Side-chain changes at a nanobody interface with thioredoxin

The target is a bacterial thioredoxin: MILLTDENFKEEIQNSQKPMLVDFWSAHCLPCFMLFPVLEKLSEEYKDRALFAKLNIDESPNTARDYEIDRIPLVLLFKEGKLAGGFVGFQPEETVKEWLEKNLAQ

The starting binder is a nanobody: QVKLEESGGGLVQAGGSLRLSCAASGRTSSILAMGWFRQTPGKERELVAAINVDTGNTHYADSVKGRFTISRDNAKSTVYLQMNSLKPEDTAVYYCAALLTPLLEEYWGPGTQVTVSS

Residues are numbered sequentially along each chain, not by an antibody scheme. The site is largely hydrophobic, with target L30, P31, F33, M34, F36 and P37 in helices, and A27, H28 and F90 in adjoining loops. The nanobody meets it with its framework and all three binding loops, CDR1 to CDR3. All structures and binding outcomes here are computed predictions, and none comes from an assay.

The first round changes L to D at position 104, and with this in place the modelled binder appears to match the starting design. The CDR3 leucine only grazes target F90 and the aspartate finds no steady partner, so little seems to be at stake. The starting design remains the incumbent, the best so far.

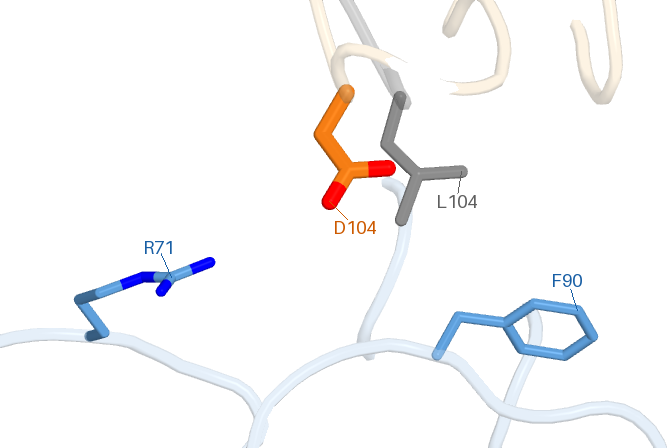
L to D at position 104 near target R71 and F90, with the old side chain gray, the new one orange and target residues blue. In every panel, a dashed line is a polar contact in that particular model; some don't hold up in repeat predictions, and the text doesn't count them.

Applied next, A to G at position 33 is predicted to benefit binding, and is carried forward. The CDR1 alanine rests against target M34, whereas glycine just brushes L30 and M34. Reduced contact does not explain a gain, though losing the methyl group may let the loop settle more comfortably.

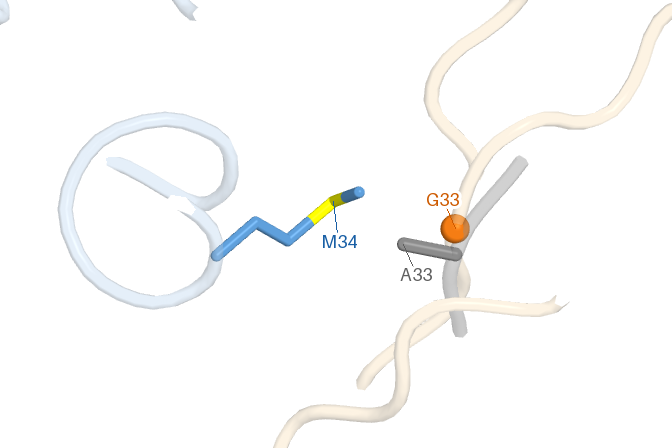
A to G at position 33, beside target M34.

According to the model, G to D at position 35 likely diminishes binding greatly. This CDR1 glycine lightly touches target L30, and with aspartate the binder cannot be placed reliably. A charge so near a hydrophobic side chain is plausibly costly to bury. The incumbent stands.

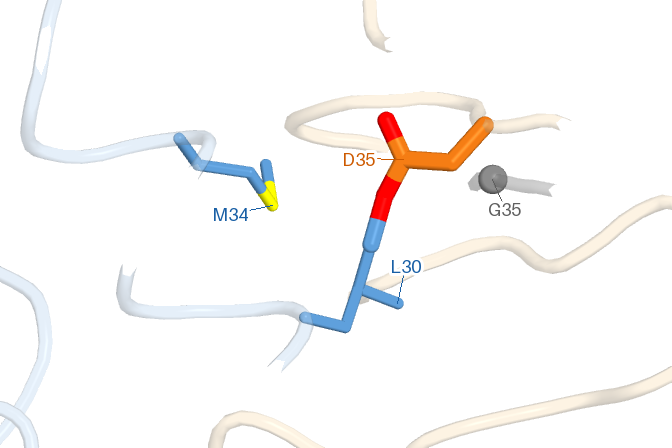
G to D at position 35, with target L30 and M34.

The complex bearing G to S at position 33 is predicted to be looser than the incumbent's, so glycine stays. Its light contact with target L30 and M34 gives way to an uncertain binding arrangement. Since glycine outperforms both alanine and serine, the position seems to favor having no side chain.

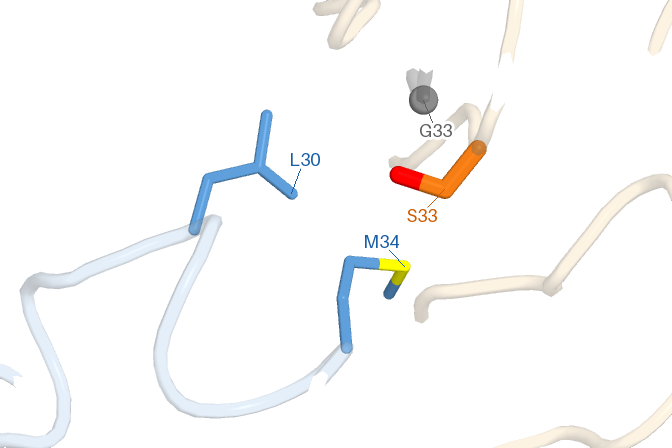
G to S at position 33, with target L30 and M34.

With a change of G to S at position 35, predicted affinity stays about level, and the incumbent is retained. Serine, like glycine, skims target L30. Elsewhere, binder L99 and E106 gain packing against target L30, and binder L104 against target F90, while binder E44 loses its hydrogen bond to target H28 and binder N52 leaves target M34. These shifts may cancel, and a small neutral residue seems tolerable where aspartate is not.

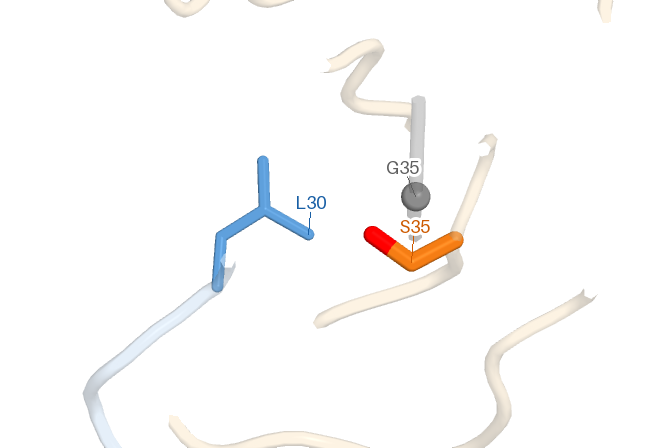
G to S at position 35, next to target L30.

With L to M at position 32 in place, the binder is expected to match the incumbent. Both flexible hydrophobic side chains reach from CDR1 to target M34 and F90, apparently doing the same job. Leucine is kept.

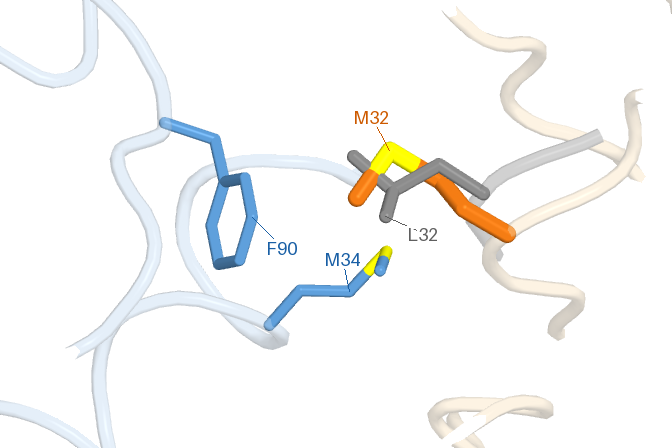
L to M at position 32, with target M34 and F90.

In the next round, L to F at position 32 is predicted to be neutral for binding, and is not adopted. The ring keeps target F90 but gives up M34. Binder N52 and L99 also lose that methionine, and binder E44 loses its hydrogen bond to target H28. The contacts do not show why these losses cost so little.

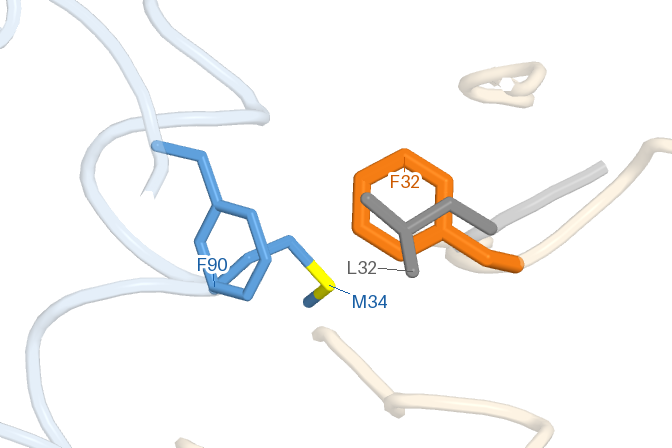
L to F at position 32, with target M34 and F90.

By the model's account, E to Q at position 106 likely enhances binding, giving a new incumbent. The CDR3 glutamate hardly reaches target P31, but glutamine lies against target L30 and hydrogen-bonds to the backbone of H28 and L30. An amide can donate hydrogen bonds, unlike a carboxylate, and is easier to bury, which probably accounts for the gain. Binder F37 also picks up target F33, although binder L47 loses its backbone hydrogen bond with target A27 and binder N57 parts from target P37.

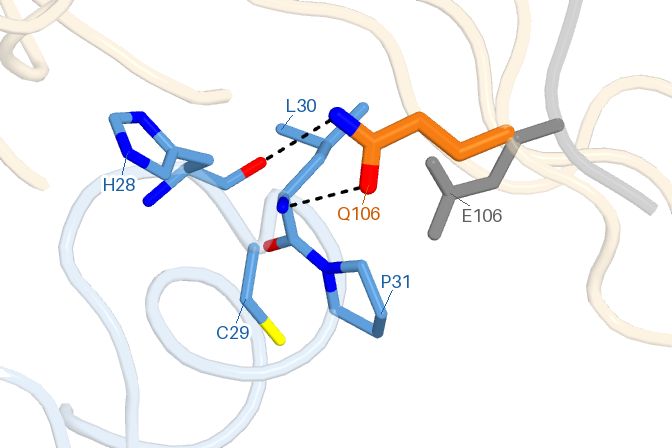
E to Q at position 106, with target H28, C29, L30 and P31.

The computed complex bearing A to W at position 50 is likely far looser than the incumbent's, and the change is dropped. The CDR2 alanine sits just within reach of target L30 and F33, and tryptophan yields no dependable pose. Although it suits a hydrophobic surface chemically, there is presumably no room for it.

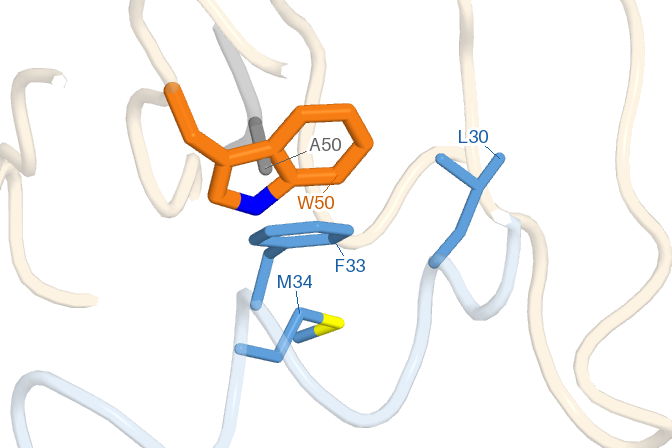
A to W at position 50, with target L30, F33 and M34.

After a change of L to S at position 99, affinity is expected to increase, and this design becomes the incumbent. The CDR3 leucine contacts target P31 and M34. Serine keeps only P31, which binder L104 now also meets. The smaller residue may allow the loop to repack, but its own contacts do not explain the improvement.

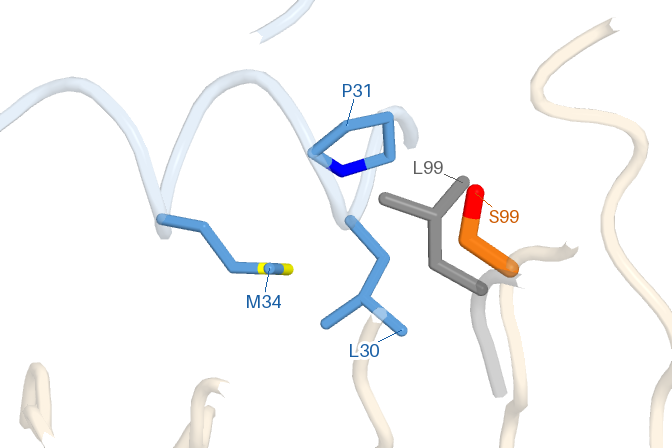
L to S at position 99, with target L30, P31 and M34.

With N to Y at position 52, the modelled binder appears to underperform the incumbent. The CDR2 asparagine leans on target M34, whereas tyrosine reaches target F90 instead. The exchange seems a poor one, perhaps because the ring is too bulky here, and asparagine remains.

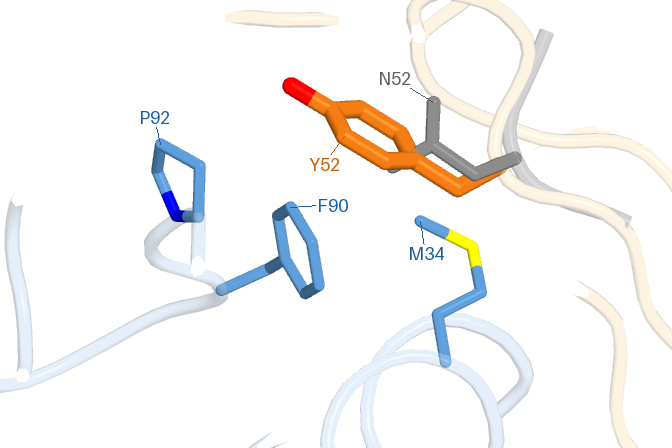
N to Y at position 52, with target M34, F90 and P92.

Applied together, H to D at position 59 and Q to Y at position 106 are predicted to be severely detrimental to binding. In the incumbent, the CDR2 histidine lies against target F33 and F36, and the glutamine bonds to the target backbone. The variant has no credible bound arrangement. Either a charge beside aromatic rings or the loss of the amide could be responsible, and neither change is kept.

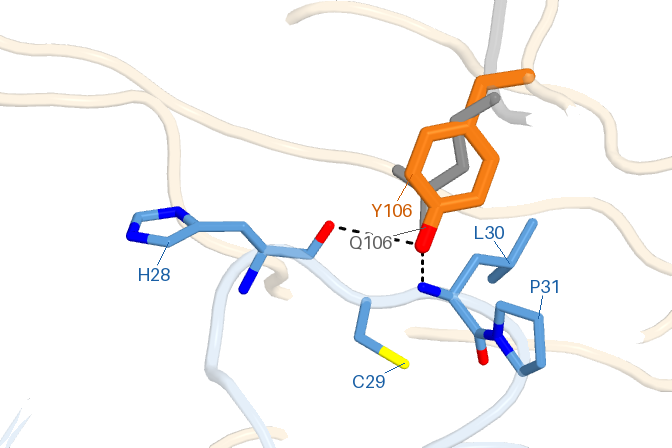
Q to Y at position 106, with target H28, C29, L30 and P31.

The model suggests that S to Y at position 99, combined with L to S at position 104, likely enhances binding, and both are carried forward. Where serine meets only target P31, tyrosine spans L30, P31, M34 and F90. Binder position 104 gives up target P31 and G89 for a glancing contact with R71. A broad ring covering the hydrophobic patch is a plausible explanation, but the round cannot apportion credit between the changes.

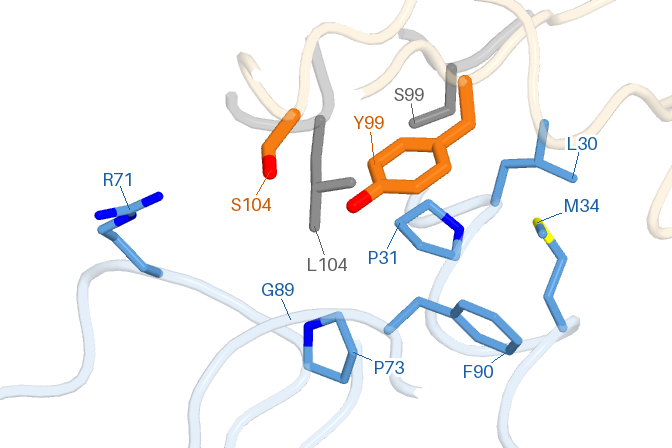
S to Y at position 99 and L to S at position 104, with target residues including L30, P31, M34, R71 and F90.

The complex bearing N to Y at position 52 and T to G at position 101 is predicted to be looser than the incumbent's, so both are discarded. Tyrosine adds target F90 and P92 to the asparagine's contact with M34, while CDR3 position 101 has no stable partner either way. Binder P102 gains a backbone hydrogen bond to target R71, but binder L32 loses target M34 and F90. Tyrosine may be displacing a useful neighbor, consistent with its poor showing alone, though the glycine could contribute.

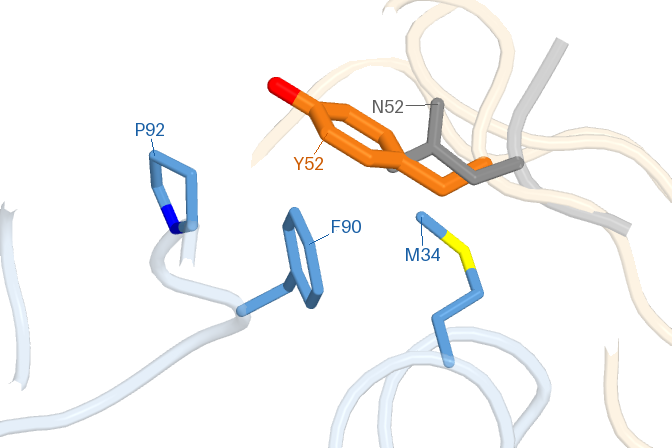
N to Y at position 52, shown with target M34, F90 and P92.

Following T to S at position 58, computed affinity will probably stay put. Both CDR2 residues make only marginal contact with target P37, so the methyl group seems dispensable. The incumbent is unchanged.

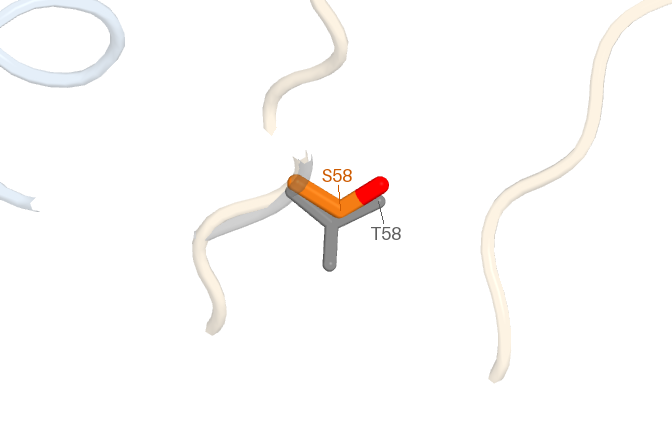
T to S at position 58, with no target residue close enough to be drawn.

With N to T at position 57 and Y to S at position 99, the binder is predicted to underperform the incumbent, which stands. In CDR2, threonine meets target P37 where asparagine has no lasting contact, and binder S104 gains target P31. Position 99, however, surrenders target L30, M34 and F90. Losing the ring is the likelier cause, although the pairing leaves this unproven.

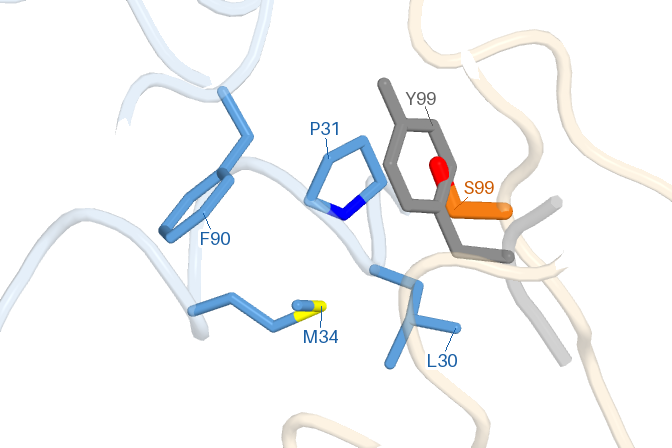
Y to S at position 99, with target L30, P31, M34 and F90.

Applied to the incumbent, S to T at position 104 is predicted to be detrimental to binding, and is rejected. Serine's faint contact with target R71 disappears, as does the hydrogen bond from binder E44 to target H28. The branched side chain may shift CDR3, but such sparse contacts offer no firm explanation.

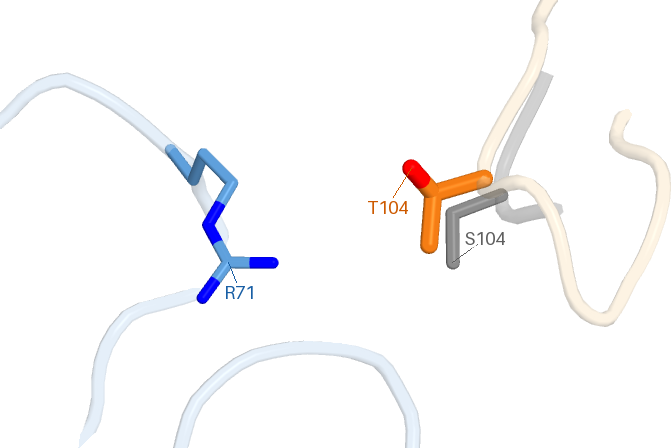
S to T at position 104, near target R71.

The best design overall combines A to G at position 33, L to Y at position 99, L to S at position 104 and E to Q at position 106. Its interface is modelled with confidence, and it is predicted to bind far better than the starting nanobody.

Its sequence is: QVKLEESGGGLVQAGGSLRLSCAASGRTSSILGMGWFRQTPGKERELVAAINVDTGNTHYADSVKGRFTISRDNAKSTVYLQMNSLKPEDTAVYYCAAYLTPLSEQYWGPGTQVTVSS

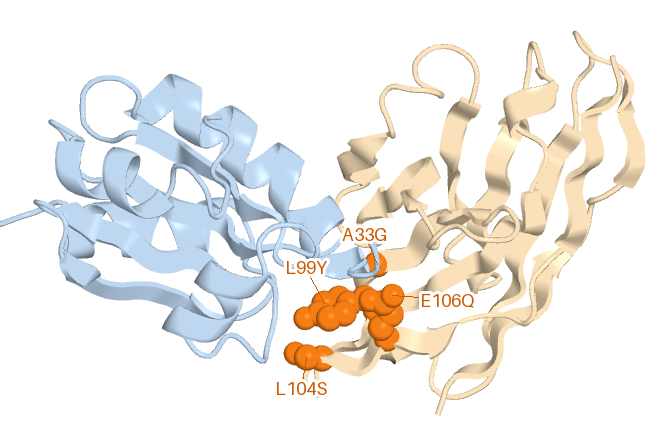
The whole final complex, with the target pale blue, the binder pale orange and side chains that differ from the start as orange spheres.

The predictions favor a binder that covers this target's hydrophobic patch and forms hydrogen bonds around target H28. In CDR3, that means a tyrosine at 99 across target L30, P31, M34 and F90, accompanied by serine at 104, and a neutral amide at 106 to engage the target backbone. Binder position 32 accepts leucine, methionine or phenylalanine against target F90, while the compact N52 rests on target M34 and the ring of binder H59 on target F33 and F36. From the framework, hydrophobic F37 and L47 also cover target F33, and E44 bonds to target H28, although none of these three is varied.

The predictions also favor small binder residues close to target L30: glycine at 33, glycine or serine at 35, and alanine at 50. They argue against aspartate at 35, large aromatic residues at 50 or 52, threonine at 104, and replacing H59 and Q106 together with aspartate and tyrosine.